The surface this nanobody covers is built mostly from beta strands, with a few loop residues alongside. It belongs to a LURP-one-related family protein from Flavobacterium, and it offers a mix of charged, polar and hydrophobic side chains.

The target: MDVRIVSKTFSLSGKKNIFLDNQKLYYTITDSVGGQECVKLIDKQSNIVISIIIRDITLLQDSYTIRFLNRENKPVAFKRTEYWKHNYEGSYHDDTYTIKENAFKVYGILKNGQEIGYWLKSRNFLPTNEDNFKLSDEITDFELVLSLCLIIHEKESDKRNQG

The starting nanobody: QVQLVESGGGLVQAGGSLRLSCAASGFTVSTHWMHWYRQAPGKEREWVAAILSFVDITHYADSVKGRFTISRDNAKNTVYLQMNSLKPEDTAVYYCNVELYRVGGGDEHYWGQGTQVTVSS

Predicted structure:
């Protein structure tokens, strides 16, 4: 399964389109919840918010929180696990999910130590920027994994803006 | 138990070709980074090529780019290194390697015993 997260270089709205196997099925908006900036993942067909992704900068560590709005409302925290890499880990039910930066400065998405997704690279063609992911067809919680793709996308967007 | 077994090494003339195999057990090659390294006598072990898992993403050292191809067969749980246009400086013991991520513990590398490649001029 192929995921593309696409933004326009000059967009002021912060809206991003998400394509699954070339079908536009989701989008995001940037919003504020309780004074914290967040990214809302939205189903295109229904306009229902699936999850809210919040970067929490008030912790000693850089972390992300995923709050699902279409299921039981327990937030999932993804905390940075290593000083020298952009690795994040969080638990959801009985599973541990990891965002792992590899030796080639790319990201893997792991479930219980097994790679289930891979960030391919950013493509920056004016007027658009794209982050591309390859996901396993064996994923059981697609909305969680898609929210992890958005965390990677936010980290890569930060690198582009700082550089 | 993680085990890697290399094969396919031998003696070949410069300009020739060899195909190395790495049979893996105790893990699935499709879900991990797989590498080839080499070590010539009196030198440090050198990274050669990598393949990521289920997406067939490949990386190569500059010294082998365009001559070597890393590949896999998931059904056989095996990784290959096709080596073309071989040069005397490619003479080394070639090692297969896997990266296994341990939750909470980080990356661990596992090695095979290696296979000798000798390129005569």
């Amino acid at each position: 399964m192929d995921v593309r997260i696409v933004s326009k270089t000059f967009s002021l709205s912060g809206k991003k389109n998400i394509f699954l196997d070339n079908q536009k099925l989701y989008y995001t908006i940037t919003d504020s919840v309780g004074g914290q900036e967040c990214v809302k993942l939205i189903d295109k067909q229904s306009n229902i918010v699936i999850s809210i992704i919040i970067r929490d900068i008030t912790l000693l560590q850089d972390s992300y929180t995923i709050r699902f709005l279409n299921r039981e409302n327990k937030p999932v925290a993804f905390k940075r696990t290593e000083y020298w890499k952009h690795n994040y880990e969080g638990s959801y039910h009985d599973d541990t999910y990891t965002i792992k930066e590899n030796a080639f400065k790319v990201y893997g998405i792991l479930k219980n130590g097994q790679e289930i997704g891979y960030w391919l690279k950013s493509r920056n063609f004016l007027p658009t920027n794209e982050d591309n992911f390859k996901l396993s067809d064996e994923i059981t919680d697609f909305e969680l994994v898609l929210s992890l793709c958005l965390i990677i996308h936010e980290k890569e967007s930060d690198k582009r803006n700082q550089g | 138990q993680v085990q890697l077994v290399e094969s396919g090494g031998g003696l070949v003339q410069a300009g020739g070709s060899l195909r190395l195999s790495c049979a893996a057990s105790g893990f699935t090659v499709s879900t991990h980074w797989m590498h080839w390294y080499r070590q010539a006598p009196g030198k440090e072990r050198e990274w050669v090529a990598a393949i990521l898992s289920f997406v067939d993403i490949t990386h190569y050292a500059d010294s082998v780019k365009g001559r070597f191809t890393i590949s896999r067969d998931n059904a056989k749980n095996t990784v290959y290194l096709q080596m073309n246009s071989l040069k005397p400086e490619d003479t080394a013991v070639y090692y297969c390697n896997v990266e296994l991520y341990r939750v909470g513990g980080g990356d661990e590398h596992y090695w095979g015993q290696g296979t000798q490649v000798t390129v005569s001029s």

All structures and outcomes here are computed, so experiments might tell a different story. Residues are numbered sequentially along each chain, with no antibody numbering scheme. Each design is made from the best so far, the incumbent, and compared with it. Swaps are always in the binder, whose recognition loops are CDR1, CDR2 and CDR3.

Problem: Does histidine in place of Tyr101, with isoleucine in place of Val103, weaken or strengthen the grip?

Solution: Neither; predicted binding is essentially unchanged. The nanobody cannot be placed reliably on the target with or without these CDR3 swaps, so there are no contacts to compare. The starting design stays.

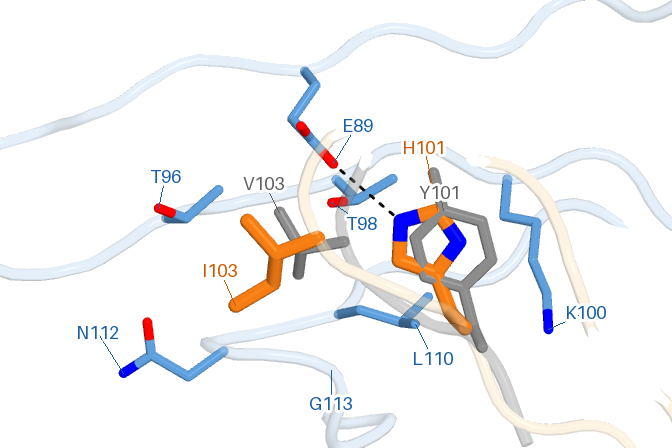
Histidine at 101 and isoleucine at 103 near target Glu89, Thr96 and Lys100, with old side chains gray, new ones orange and target residues blue. These views use one predicted model apiece and draw its polar contacts as dashes; the text counts only contacts that most of the models share.

Problem: Is a design with asparagine in place of both His32 and Tyr101 at least as good as the incumbent?

Solution: No, it is predicted to fall short. Rings in CDR1 and CDR3 give way to small amides, but the binding position remains uncertain, so contacts cannot explain the decline.

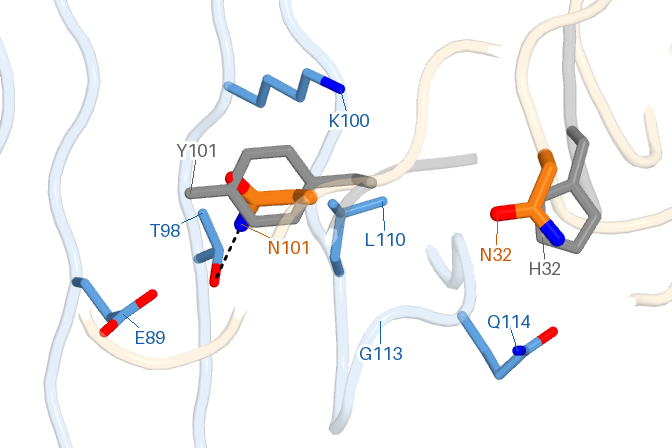
Asparagines at 32 and 101, with target Glu89, Lys100 and Gln114.

Problem: Would proline in place of Val103 hurt the grip?

Solution: No, it is expected to improve it. The nanobody now takes up a well-defined position, with this CDR3 proline against target Thr96 and Asn112. Proline restricts the backbone, so it may hold the loop in a shape that suits this surface, something valine and isoleucine would do less well. This design becomes the incumbent.

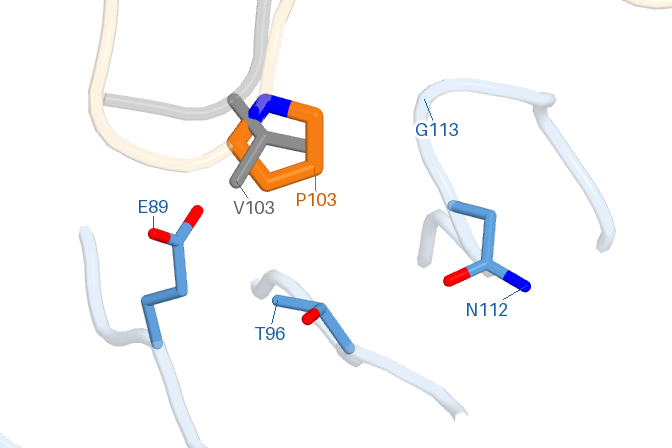
Proline in place of Val103, with target Thr96 and Asn112.

Problem: Is phenylalanine in place of Tyr101, with glutamate in place of Asp107, deleterious to binding?

Solution: Yes, severely so in the prediction. In the incumbent's CDR3, Tyr101 hydrogen-bonds to target Glu89 and lies against Thr98, Lys100 and Leu110, while the binder's Asp107 forms a salt bridge with that same lysine. Afterward, no reliable complex emerges. Removing the hydroxyl or lengthening the acid could each be responsible.

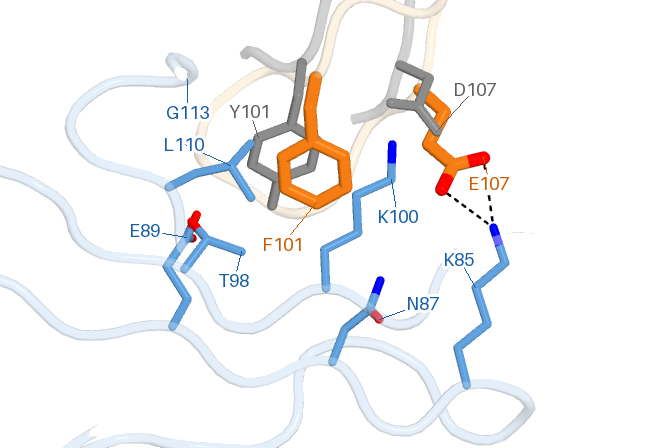
Phenylalanine at 101 and glutamate at 107, with target Glu89, Thr98, Lys100 and Leu110.

Problem: Will the target be bound less tightly with leucine in place of Phe54?

Solution: Yes, less tightly, as modelled. Phe54, in CDR2, lies across target Glu115, Ile116, Gly117 and Ser136. Leucine trades Ser136 for Tyr118, and other contacts shift, with binder His35 leaving target Phe104. A branched side chain may fit this stretch of strand less well than a flat ring.

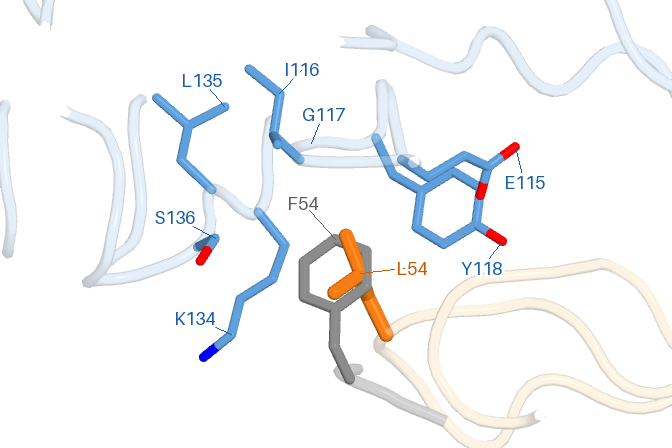
Leucine in place of Phe54, with target Glu115 through Tyr118 and Ser136.

Problem: Does asparagine in place of His35, with methionine in place of Phe54, loosen or tighten the grip?

Solution: It greatly loosens the predicted grip. His35 in CDR1 normally touches target Phe104, and the binder's Phe54 covers the strand around target Gly117. With both rings gone, the nanobody has no dependable placement, though the blame cannot be divided between the swaps.

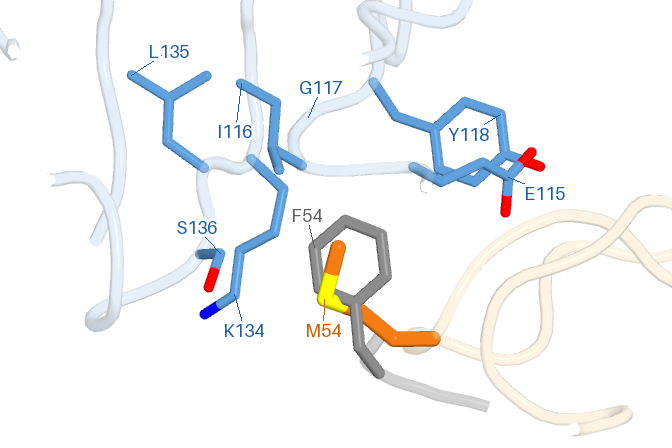
Methionine in place of Phe54, with target Glu115, Gly117 and Ser136.

Problem: Can a design with serine in place of Gly104 and glycine in place of Asp107 match the incumbent?

Solution: No, its computed binding falls far short. In the incumbent's CDR3, the Gly104 backbone hydrogen-bonds to target Glu89, and Asp107 pairs with target Lys100. The new design has no clear position on the target. Losing the charge may matter, as may moving glycine's flexibility along the loop.

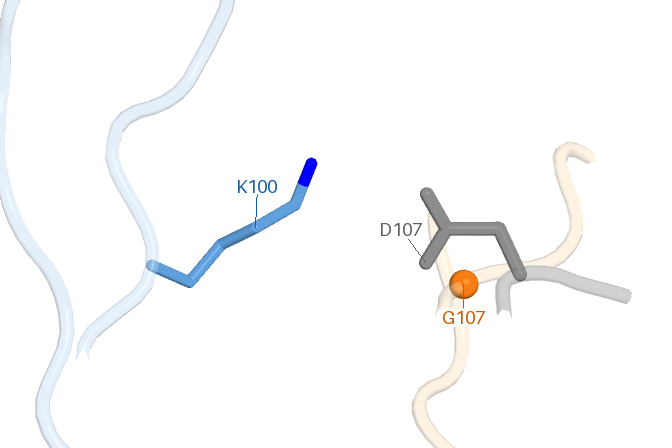
Glycine in place of Asp107, with target Lys100.

Problem: Would leucine in place of Gly104, with glutamate in place of Asp107, hurt the grip?

Solution: Yes, predicted binding is much weaker. The negative charge survives this time, yet the placement again becomes uncertain. A bulky leucine might distort the backbone that meets target Glu89, or the longer acid might pair poorly with target Lys100.

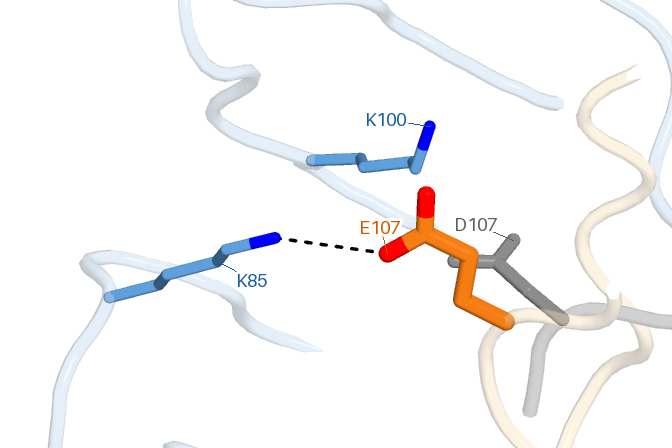
Glutamate in place of Asp107, with target Lys85 and Lys100.

Problem: Is asparagine in place of Thr31, with valine in place of Ile57, harmful to binding?

Solution: No, it is predicted to help. In CDR1, Asn31 keeps threonine's contact with target Gln114 and its backbone-to-backbone hydrogen bond with target Glu115, then adds a side-chain bond to that same backbone. Binder His32 also comes to rest on Gln114. In CDR2, valine touches target Tyr118 as isoleucine does. The added bond is a plausible explanation, but neither swap is tested alone. Both carry forward.

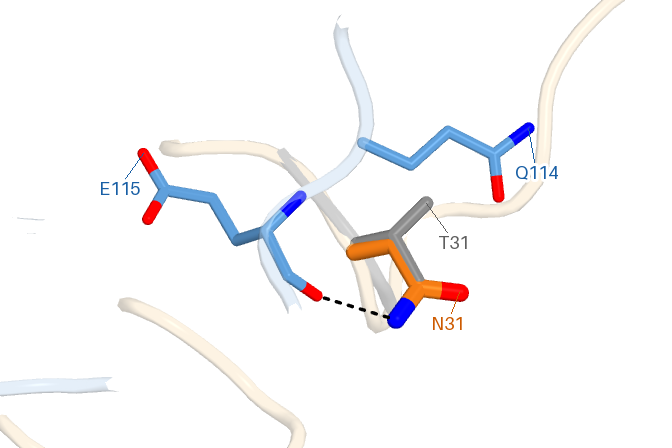
Asparagine in place of Thr31, with target Gln114 and Glu115.

Problem: Will the target be held less tightly with threonine in place of Phe54 and glutamate in place of Asp107?

Solution: Yes, far less tightly in the model, and no trustworthy arrangement remains. Threonine is probably too small to cover the strand as phenylalanine does, and the salt bridge to target Lys100 may suffer too.

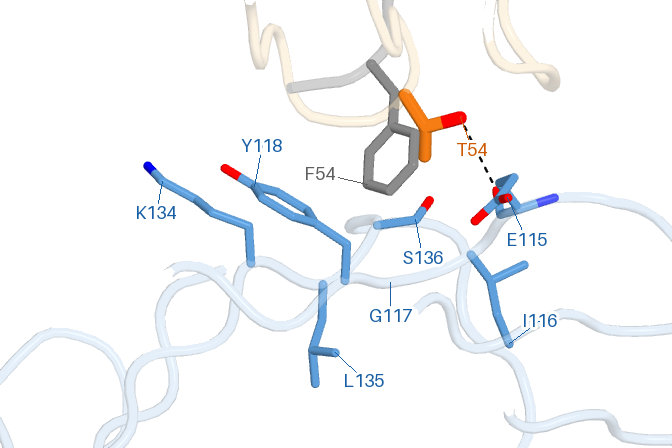
Threonine in place of Phe54, with target Glu115, Gly117 and Ser136.

Problem: Does arginine in place of Ser30, with tyrosine in place of Gly105, weaken or strengthen the grip?

Solution: It strengthens the predicted grip. Ser30 in CDR1 has no lasting target contact, whereas the long, positive arginine forms salt bridges with target Asp137 and Glu138. Binder Asn31 also gains a hydrogen bond to Glu138. In CDR3, Glu99 loses its salt bridge to target Lys100, Pro103 leaves target Asn112, and position 105 makes no consistent contact before or after. Charge pairing is the likelier source of the gain, although tyrosine could act through loop shape. Both swaps join the incumbent.

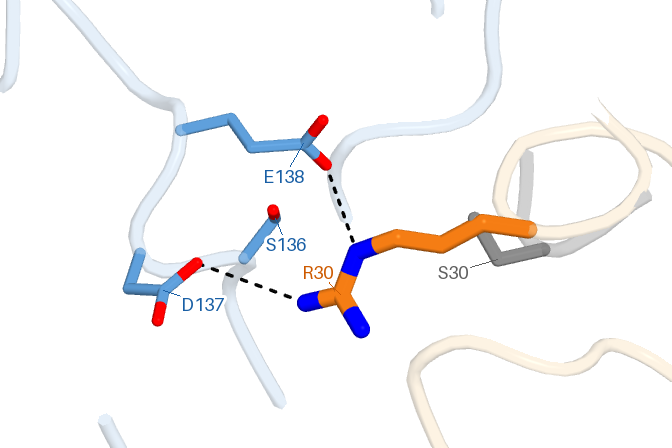
Arginine in place of Ser30, with target Ser136, Asp137 and Glu138.

Problem: Does alanine in place of Val55 clear the bar set by the incumbent?

Solution: No, it is expected to fall short. This CDR2 position still touches target Tyr118 and Lys134, but binder Ala50, Leu52 and Val57 lose their respective contacts with target Phe104, Glu115 and Tyr118. Binder Trp33 finds new contacts, apparently without compensating. Valine's bulk may help seat the whole loop.

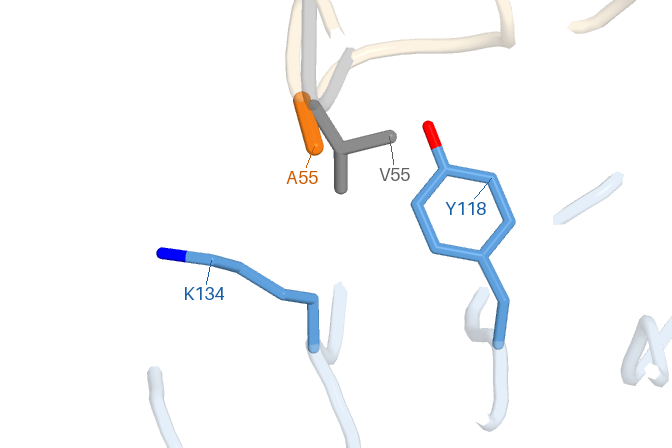
Alanine in place of Val55, with target Tyr118 and Lys134.

Problem: Would methionine in place of Phe54, with leucine in place of His59, hurt the grip?

Solution: Yes, modelled binding weakens sharply. Of the ring's target contacts, methionine keeps only Ser136. Further along CDR2, His59 rests on target Phe104, whereas leucine merely grazes target Tyr118. CDR1 suffers too, losing the Arg30 salt bridge to target Asp137 and the side-chain hydrogen bonds of Asn31. Either swap could set off these shifts.

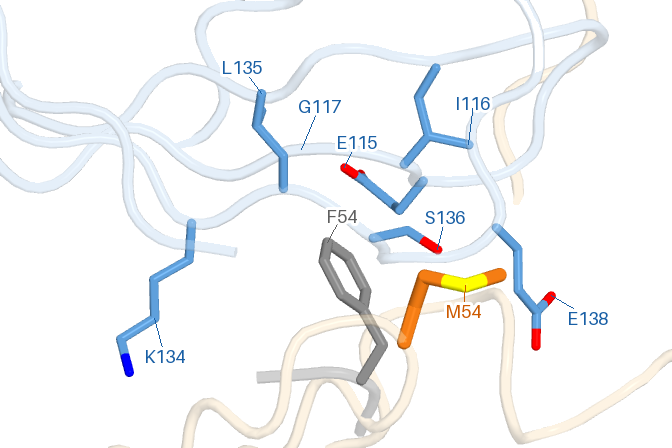
Methionine in place of Phe54, with target Glu115, Ser136 and Glu138.

Problem: Is asparagine in place of Phe54 deleterious to binding?

Solution: Yes, the predicted loss is large. Asparagine hydrogen-bonds to the backbone of target Glu115 and touches Ser136, but gives up the packing along Glu115, Ile116 and Gly117. Meanwhile, binder Asn31 loses its side-chain bond to that backbone. This lone swap suggests that a polar contact is a poor substitute for broad hydrophobic coverage here.

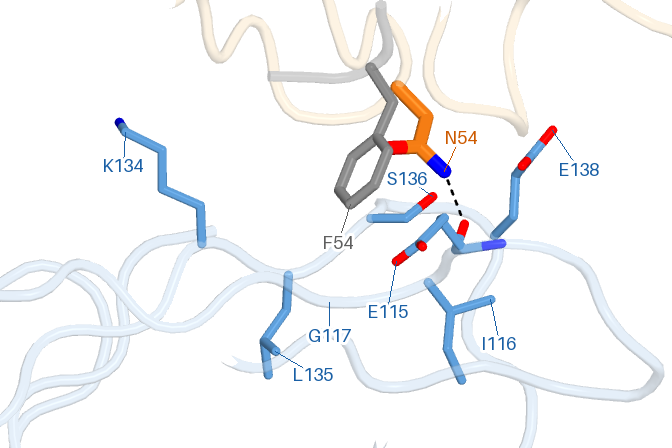
Asparagine in place of Phe54, with target Glu115, Ile116, Gly117 and Ser136.

Problem: Will the target be bound less tightly with tryptophan in place of Tyr101 and alanine in place of Pro103?

Solution: Yes, much less tightly by prediction. Tryptophan reproduces tyrosine's contacts, including the hydrogen bond to target Glu89. Alanine loses target Thr96 and only brushes Glu89, while contacts rearrange as far away as CDR1. Losing proline's stiffness would fit its earlier benefit, but the larger ring may also contribute.

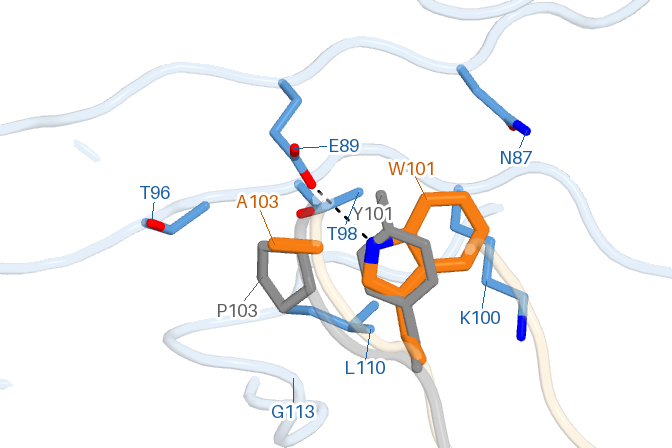
Tryptophan at 101 and alanine at 103, with target Glu89, Thr96 and Lys100.

Problem: In the current incumbent, does leucine in place of Phe54 weaken or strengthen the grip?

Solution: It weakens the computed grip again. This time leucine keeps target Glu115, Ile116 and Ser136 but misses Gly117, with no contacts changing elsewhere. In both settings it leaves part of the ring's footprint uncovered, suggesting that shape matters along with hydrophobicity.

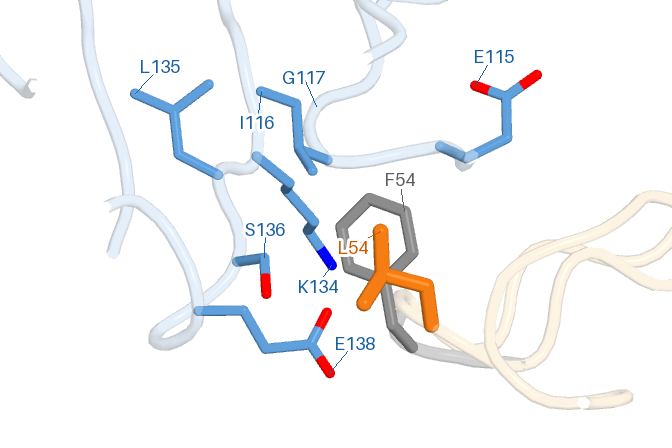
Leucine in place of Phe54, with target Glu115, Ile116, Gly117 and Ser136.

Problem: Is a design with isoleucine in place of both Phe54 and Gly104 at least as good as the incumbent?

Solution: No, it is predicted to fall far short. Ile54 reaches target Glu138 but abandons Ile116 and Gly117. Binder Asn31 loses its side-chain bond to target Glu115, and binder Val55 leaves target Tyr118. Position 104 only skims target Glu89 before and after, so its contacts explain little, though replacing glycine could strain CDR3.

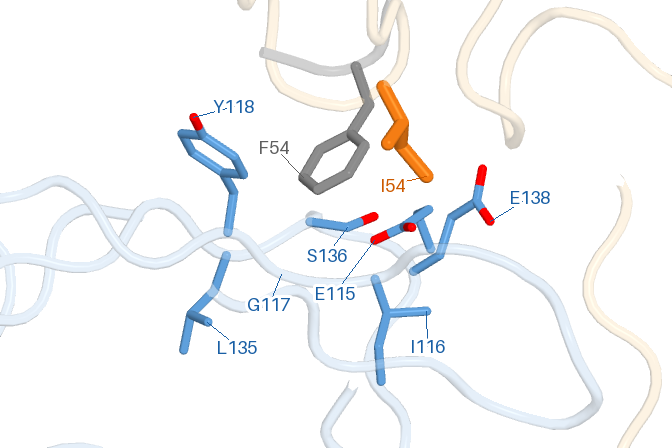
Isoleucine in place of Phe54, with target Glu115 through Tyr118, Ser136 and Glu138.

The best design overall carries arginine in place of Ser30, asparagine in place of Thr31, valine in place of Ile57, proline in place of Val103 and tyrosine in place of Gly105. It is predicted to bind far better than the start, through a confidently modelled interface.

Its sequence: QVQLVESGGGLVQAGGSLRLSCAASGFTVRNHWMHWYRQAPGKEREWVAAILSFVDVTHYADSVKGRFTISRDNAKNTVYLQMNSLKPEDTAVYYCNVELYRPGYGDEHYWGQGTQVTVSS

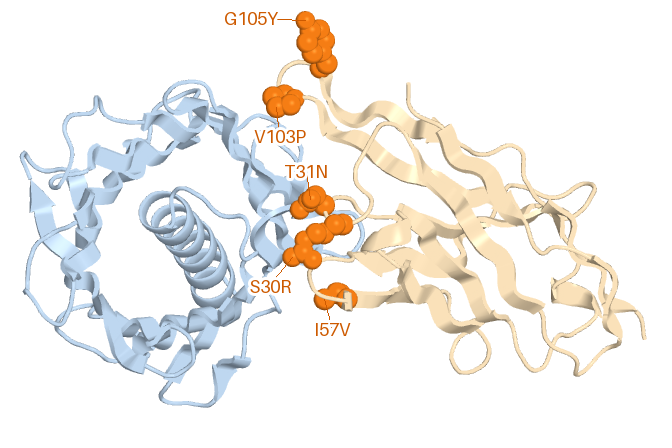
The final complex, with the target pale blue, the binder pale orange and side chains that differ from the start as orange spheres.

So what does this target want? The predictions most clearly favor phenylalanine at binder position 54, lying across target Glu115, Ile116, Gly117 and Ser136. They also favor proline at 103 beside target Thr96, and valine over alanine at 55 against target Tyr118 and Lys134. Each of these preferences rests on swaps made alone. Around them, binder Trp33, His35, Ala50, His59 and the framework residue Trp47 gather on target Phe104, while binder Trp33, Leu52 and Val57 meet target Tyr118.

The polar preferences are more tentative, because they come from paired swaps. The favored binder offers a long positive side chain at 30 to target Asp137 and Glu138, and an amide at 31 to the backbone of target Glu115. Its CDR3 presents tyrosine at 101 to target Glu89 and aspartate at 107 to target Lys100, with glycine kept at 104.

The predictions argue against aliphatic or small polar replacements for Phe54 and against trimming Val55. They also urge caution at His35, His59, Pro103, Gly104 and Asp107, since every design that replaces one of them fares far worse, albeit always alongside another swap.